A tryptophan stood third from the end of our target's chain, on a beta strand, with a glycine on one side and a serine on the other. That chain came from a TIGR03668 family PPOX class F420-dependent oxidoreductase of Actinomycetota, and may represent just one domain of it.

Here was the target: MSLARQARIGRLGTRSASGGIDLVPFVFAALDGPGPLGRLVCAVDHKPKRHGRLRRLDNVAAHPEVTVLVDHYEEEWDRLWWVRLRGTGRQAMGDAERAEAIAALVAKYGQYRERPPVGAVLVIELTAVRGWSA

And here was the starting design, a 76-residue minibinder: MTREERVREFLEALQKRRPDLGPEEVDELEAALRSGVDFYLDDDGGFFFEVEAGQSITSLAAALLFDAIFGRFRRR

Backbone model:
């Protein structure tokens, strides 16, 4: 989890209404608990380019199982790694969880410190983690 | 190979790549690997593992397994 926690960008896969997979880059923070593998959290923009952002929330509401890939590429291929995280997505429950998520995002990203997120917060309760490293 | 033999092989490879692991960390890793975590070494010596929330493994043990494998790749 340390390398995955520190990674700056991941790829979030959600099931689209059309039956395919929507796969988008996203930024995230890791939180401990309540389950043994913890949570990933990310902010969802509330305006004005809402279709992609709202689609992510709609996808999760209809099909809460999501997949996250975090990976590392460099030219020295014996240093490659990836981590695949599976979980169930939902919006943050209540003001306390939302505040916890915002604090973690603000701590990790300077851009959020300057302009804290004001929209929804997606929480991914992790259910499985698969890793590989060369 | 038996699970015990696979655990031994995986840990020996991991300790070779992470000689800084202390005995308490090795004990916790061994417990995690014996608990039903899915793991193996590939033919090129790469490390695979998978942890599921329904397994009897703690958040600490999962975090330690990640650090043991991925921490090597952050060497100075």
């Amino acid at each position: 989890m340390s390398l995955a926690r520190q990674a700056r960008i991941g790829r979030l896969g959600t099931r689209s209404a059309s039956g395919g997979i929507d796969l988008v880059p996203f930024v995230f923070a890791a939180l401990d608990g309540p389950g043994p593998l913890g949570r990933l959290v990310c902010a969802v923009d509330h305006k004005p380019k809402r279709h992609g952002r709202l689609r992510r929330l709609d996808n999760v509401a209809a099909h809460p199982e999501v997949t996250v890939l975090v990976d590392h590429y460099e030219e020295e291929w014996d240093r490659l790694w990836w981590v695949r995280l599976r979980g169930t997505g939902r919006q943050a429950m209540g003001d306390a969880e939302r505040a916890e998520a915002i604090a973690a995002l603000v701590a990790k990203y300077g851009q959020y410190r300057e302009r804290p997120p004001v929209g929804a917060v997606l929480v991914i309760e992790l259910t499985a983690v698969r890793g590989w490293s060369a | 190979m038996t699970r015990e033999e696979r655990v031994r092989e995986f840990l020996e490879a991991l300790q070779k790549r992470r000689p800084d692991l202390g005995p308490e960390e090795v004990d916790e890793l061994e417990a995690a690997l014996r608990s039903g975590v899915d793991f193996y070494l590939d033919d090129d010596g790469g490390f695979f593992f998978e942890v599921e929330a329904g397994q009897s493994i703690t958040s600490l043990a999962a975090a330690l397994l990640f650090d043991a494998i991925f921490g090597r790749f952050r060497r100075r």

Everything I say about binding comes from computed structures and computed outcomes, with nothing measured. Each mutant was made from the best design so far, which I'll call the baseline, and every substitution was in the binder. At the outset, the prediction could not place the binder on the target with any confidence.

When Ala53Arg, Phe66Tyr and Arg75Leu were made together, predicted recognition of the target deteriorated. Positions 53 and 75 lay in loops, and position 66 in the third helix. The mutant moved a positive charge from one loop to another and added a hydroxyl to an aromatic ring. With no reliable pose before or after, I couldn't blame any one of them, and all were dropped.

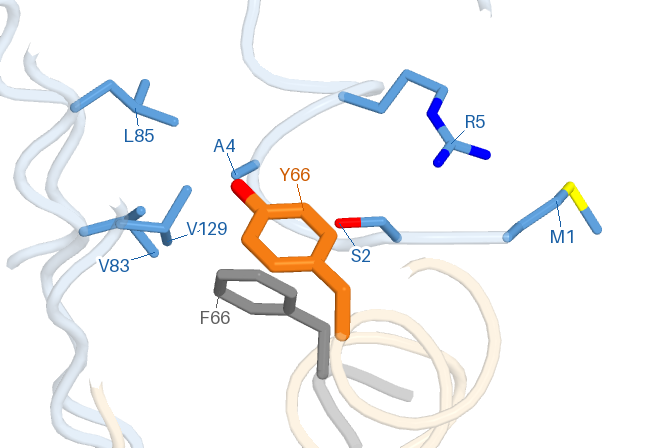
Phe66Tyr, with the old side chain in gray, the new one in orange, and target residues including Met1, Val83 and Val129 in blue. Throughout, dashed lines are the polar contacts of just the one model drawn; the text counts only contacts that most of the models share.

Ala63Ser on the binder left predicted binding about flat against the baseline. This put a small hydroxyl on the third helix. The binder's placement stayed uncertain, so there were no contacts to interpret, and alanine remained.

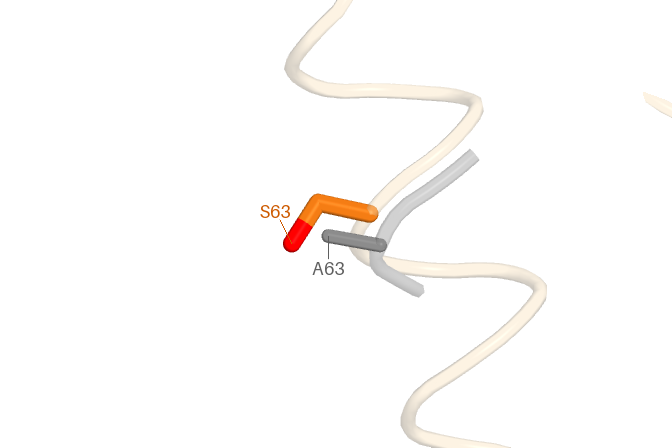
Ala63Ser, with no target residue near enough to be drawn.

For the Phe49Arg mutant, predicted affinity fell. An aromatic residue on the second strand had become long and charged. That might have disturbed the binder's own packing, but neither version docked convincingly, so this was only a guess. The baseline stood.

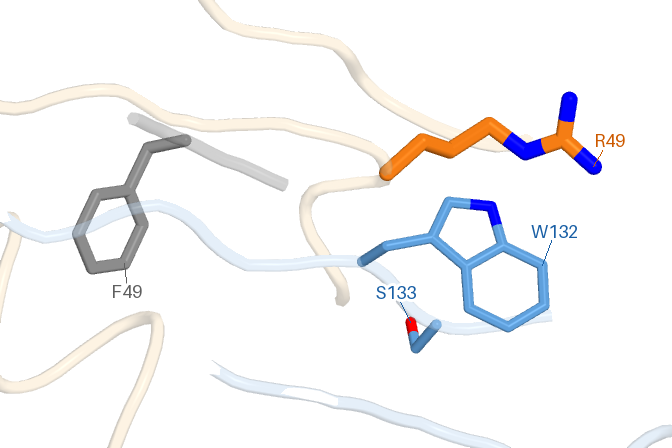
Phe49Arg near target Trp132 and Ser133, with the old binder overlaid on the new pose.

The verdict on Tyr40Met with Ala63Trp was a probably neutral change in modelled binding. The first strand lost an aromatic ring and the third helix gained a bulky one. There was still no trustworthy pose, and neither substitution was kept.

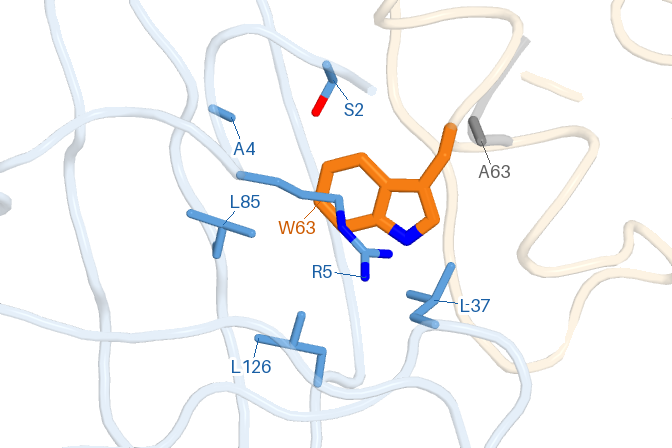
Ala63Trp among target residues including Ser2, Arg5 and Leu37.

Once Phe48Asn was made, predicted recognition improved. The binder now took up a definite pose, with Asn48, on its second strand, hydrogen bonding to the target's Arg130. A phenyl ring cannot offer an arginine the oxygen that an amide can, so this spot apparently suited a small polar group. In this pose, the neighboring binder residues 47 and 49 paired backbone to backbone with target Ser133 and Gly131, as strands do in a sheet. This became the baseline.

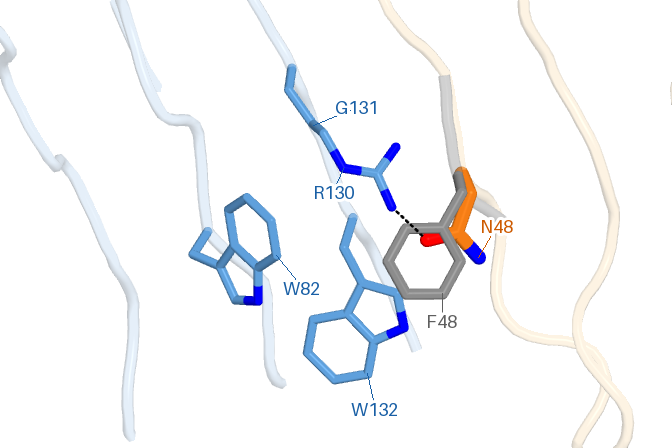
Phe48Asn beside target Trp82, Arg130, Gly131 and Trp132.

Phe49Leu and Glu52Lys, both on the second strand, took predicted binding up from that baseline. Leu49 kept the backbone hydrogen bond to target Gly131 but gave up the packing that phenylalanine had made there. Lys52, like the glutamate before it, only grazed target Leu37, Thr127 and Ala128. Farther away, binder Arg74 came to rest against target Leu3 and Gln6, hydrogen bonding to the glutamine. The local contacts didn't explain the gain, and I couldn't divide the credit. Both substitutions were carried forward.

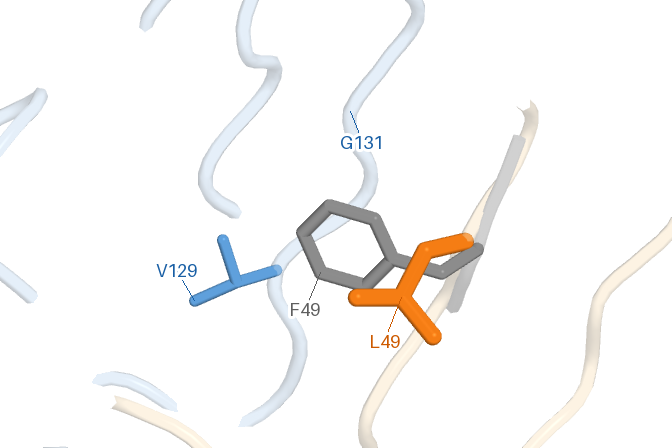
Phe49Leu next to target Val129 and Gly131.

For the Glu50Tyr mutant, computed affinity dropped. On the second strand, Glu50 had lain against target Arg130. The tyrosine spread across Ala128, Val129 and Arg130, while binder Arg74 lost its packing on Leu3 and its hydrogen bond to Gln6. Notice that touching more of the target did not help. My inference was that a negative charge suited the neighborhood of Arg130 better than a large neutral ring. Glutamate stayed.

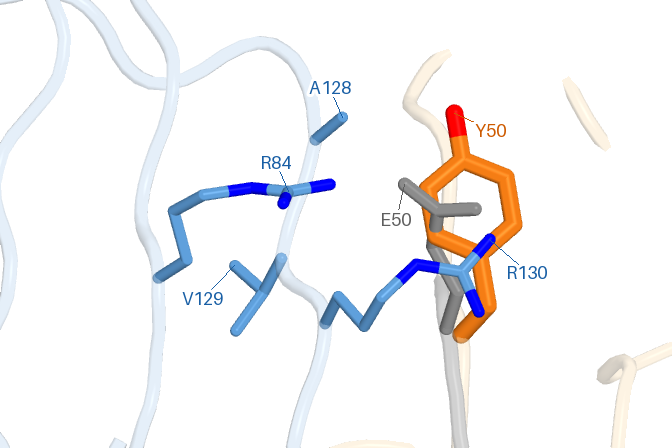
Glu50Tyr with target Arg84, Ala128, Val129 and Arg130.

Arg17Tyr with Phe47His came out as probably a far worse binder in the prediction. Arg17, on the first helix, had hydrogen bonded to target Ser133 and the backbone of Ala134, while Phe47, on the second strand, had paired with the Ser133 backbone. After the change, no dependable pose remained. Both substitutions affected the grip on the end of the target chain, so either or both could have been responsible. They were discarded.

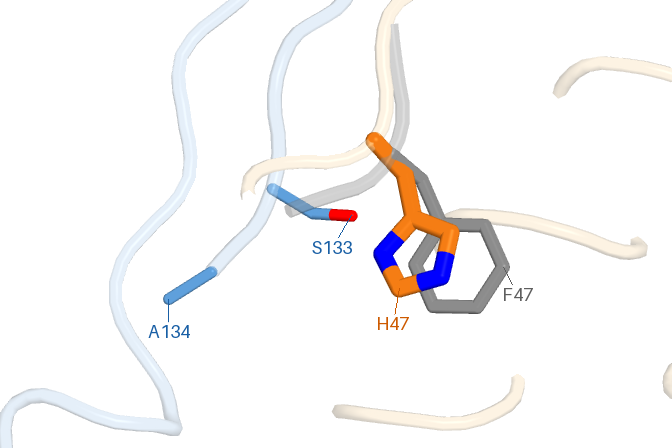
Phe47His near target Ser133 and Ala134.

With Phe73Leu in place, predicted recognition continued about unaltered. From a binder loop, Phe73 had leaned on target Arg79 and Trp81, whereas the smaller leucine just brushed Arg79. Binder Arg74 also let go of Leu3 and Gln6. These losses made little apparent difference, which suggested that this loop's contacts were peripheral. The baseline kept its phenylalanine.

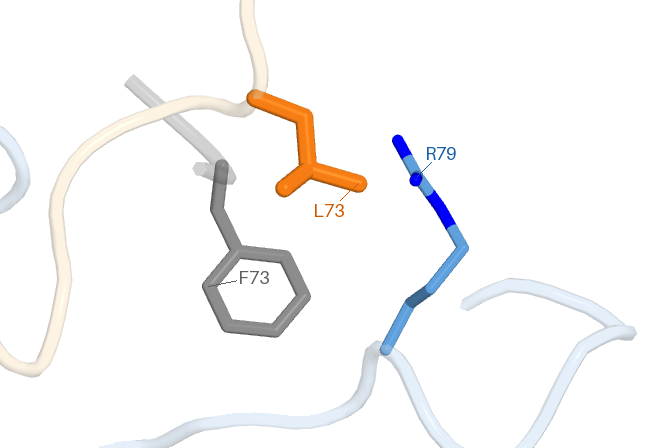
Phe73Leu and target Arg79, with the old binder overlaid on the new pose.

Phe66His on the binder sent predicted binding sharply down. Phe66 had reached from the third helix to pack against target Val129. Histidine sat against Ser2 instead, and the hydrogen bond from binder Arg74 to Gln6 disappeared. A smaller, polar ring was presumably a poor partner for the hydrophobic valine, and the substitution was rejected.

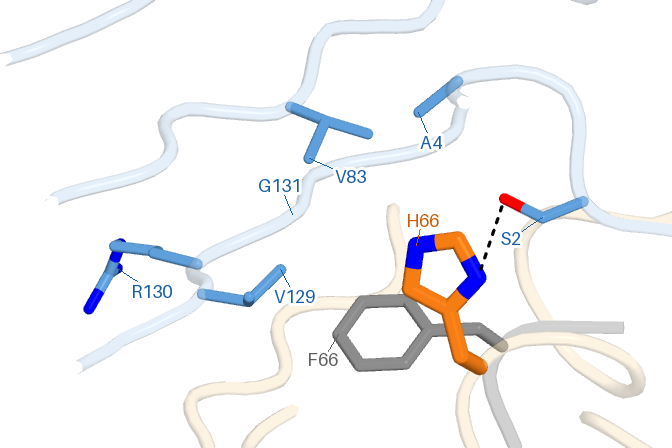
Phe66His among target residues including Ser2, Val83 and Val129.

For the Phe70Leu mutant, predicted affinity rose. Phe70, also on the third helix, had contacted target Leu3, Trp81, Gly131, Trp132 and Ser133. Leucine kept Leu3 and Trp81, picked up Val83 and withdrew from the others. Meanwhile, binder Phe66 gained packing on Arg130 and Gly131, and binder Ile69 made a backbone hydrogen bond to Ser133, although Arg74 lost its hold on Leu3 and Gln6. I read this as a matter of fit: a smaller hydrophobic side chain may have let the helix settle against the target strand. Leu70 joined the baseline.

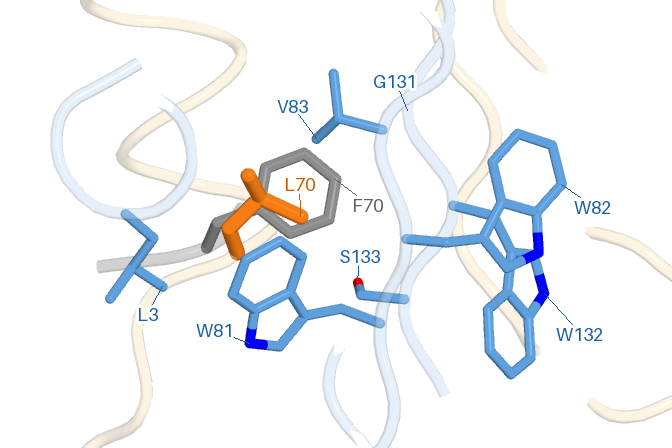
Phe70Leu with target residues including Leu3, Trp81, Val83 and Gly131.

The call on Ser59Ala, Ala62Val and Ala63Glu, all in the third helix, was probably a better binder, as modelled. Ala59 rested on target Pro36, as the serine had. Val62 reached Leu37, where alanine had made no lasting contact with the target. Ala63 had scarcely met the target's Met1, but Glu63 packed against it, hydrogen bonded to Ser2, including its backbone, and formed a salt bridge with Arg5. Elsewhere, binder Arg72 lost a hydrogen bond to the Leu80 backbone.

An acid made chemical sense beside an arginine and the start of a target helix, as did a valine beside a leucine. Serine and tryptophan, tried earlier at position 63, lacked that charge, but they had been tested without a settled pose. No mutant separated these three substitutions, and they entered the baseline together.

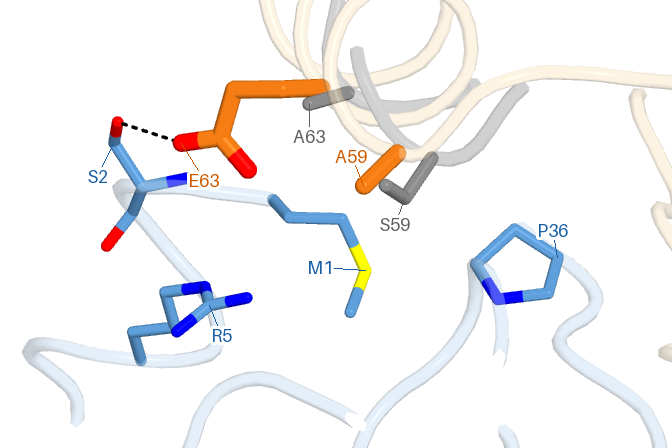
Ala63Glu and Ser59Ala with target Met1, Ser2, Arg5 and Pro36.

When Phe66Leu and Arg72Trp were made, predicted recognition deteriorated severely. Phe66 had by now covered target Met1, Val129, Arg130 and Gly131, and leucine retained only Val129. In the loop after the helix, Arg72 had hydrogen bonded to the backbone of target Asp78, while tryptophan merely skimmed Ser133 and Ala134. Binder Arg17 also lost its bond to Ser133. New packing of binder Ala53 on Leu37 and binder Phe73 on Leu3 evidently did not compensate. Either substitution could have been costly, and neither was kept.

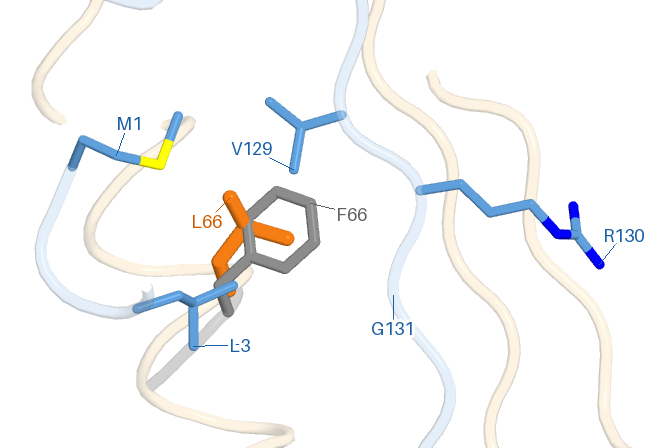
Phe66Leu with target Met1, Leu3, Val129, Arg130 and Gly131.

Ile57Val on the binder held predicted binding roughly level. This loop residue made only glancing contact with target Pro36 in either form, so removing one carbon presumably gave up little. Isoleucine remained.

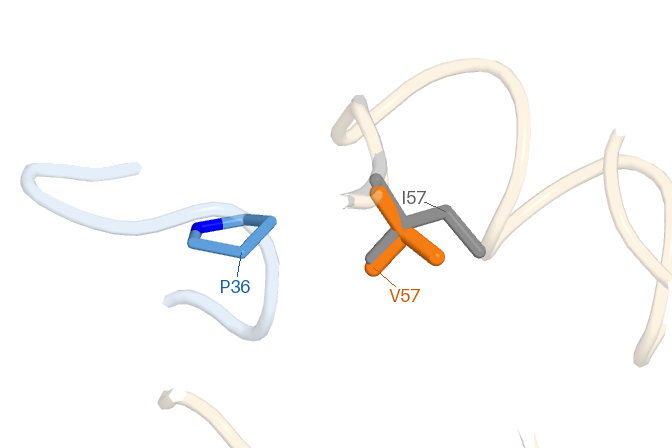
Ile57Val near target Pro36.

For the mutant combining Arg17His and Thr58Ile, computed affinity fell steeply. Histidine hardly reached target Ser133 and Ala134, where arginine had made hydrogen bonds. In the loop, Ile58 lost the threonine's faint contact with Pro36, and a new hydrogen bond from binder Asp67 to target Ser2 did not rescue the result. I suspected the loss of arginine's reach, since the other mutant lacking Arg17 had also fared very poorly, but position 17 was never changed alone. The baseline stood.

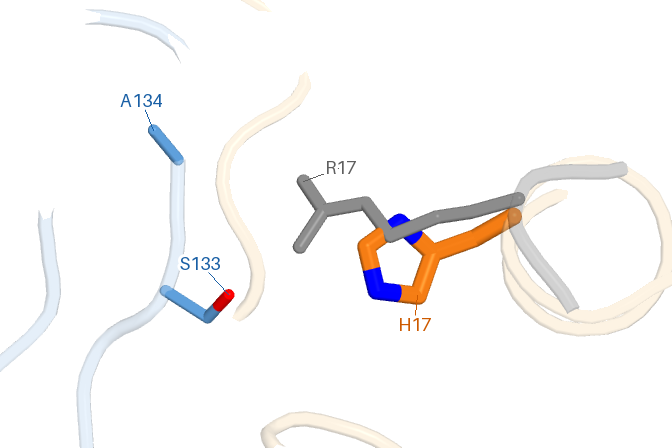
Arg17His beside target Ser133 and Ala134.

Phe66Val was marked as probably a much worse binder by the prediction. Valine barely met target Val129 and abandoned Met1, Arg130 and Gly131. Target Leu37 gained contact with binder Ala53 but lost it with binder Val51. Here the substitution stood alone, so hydrophobicity by itself seemed insufficient. Taken with histidine, leucine and the less informative tyrosine mutant, this suggested a need for a broad, entirely nonpolar ring. Phenylalanine stayed.

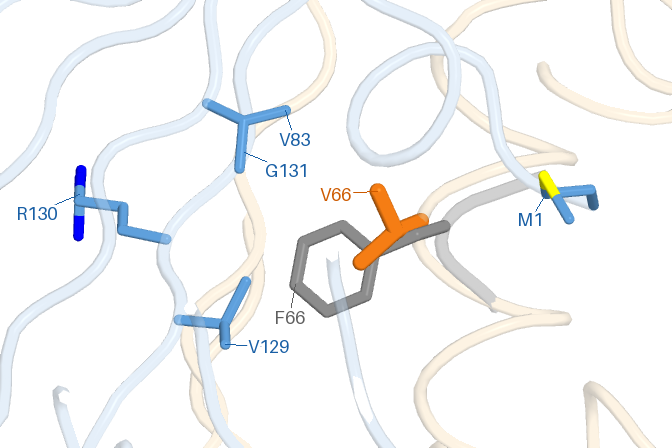
Phe66Val with target Met1, Val83, Val129, Arg130 and Gly131.

The best design overall therefore carried Phe48Asn, Phe49Leu, Glu52Lys, Ser59Ala, Ala62Val, Ala63Glu and Phe70Leu. It was predicted to bind far better than the start, with a confidently modelled interface.

Here was its sequence: MTREERVREFLEALQKRRPDLGPEEVDELEAALRSGVDFYLDDDGGFNLEVKAGQSITALAVELLFDAILGRFRRR

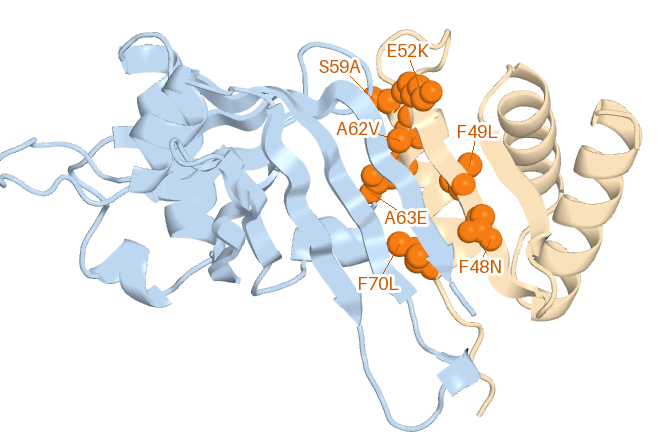
The whole final complex, with the target in pale blue, the binder in pale orange and side chains that differ from the start as orange spheres.

So what did this target want? The predictions favored a binder that paired with its last strand, with the backbones of binder residues 47, 49, 51 and 53 meeting target Ser133, Gly131, Val129 and Thr127. Around that pairing they favored polar side chains. Binder Asn48 and Tyr40 hydrogen bonded to Arg130, Glu50 formed a salt bridge with Arg84, and Asp42 hydrogen bonded to Trp132, the tryptophan I began with. Long hydrogen bond donors held the edges, with binder Arg17 at Ser133 and Ala134, and Arg72 at Asp78.

Along the third helix, the predictions favored phenylalanine at 66 over target Val129 to Gly131, and the more compact leucine at 70 against Trp81 and Val83. As a group, they also favored small hydrophobic residues at 59 and 62 against Pro36 and Leu37, and an acid at 63 facing Ser2 and Arg5. They argued against large aromatics at 48 and 50, against a smaller or more polar residue at 66 and, less certainly, against giving up the arginines at 17 and 72.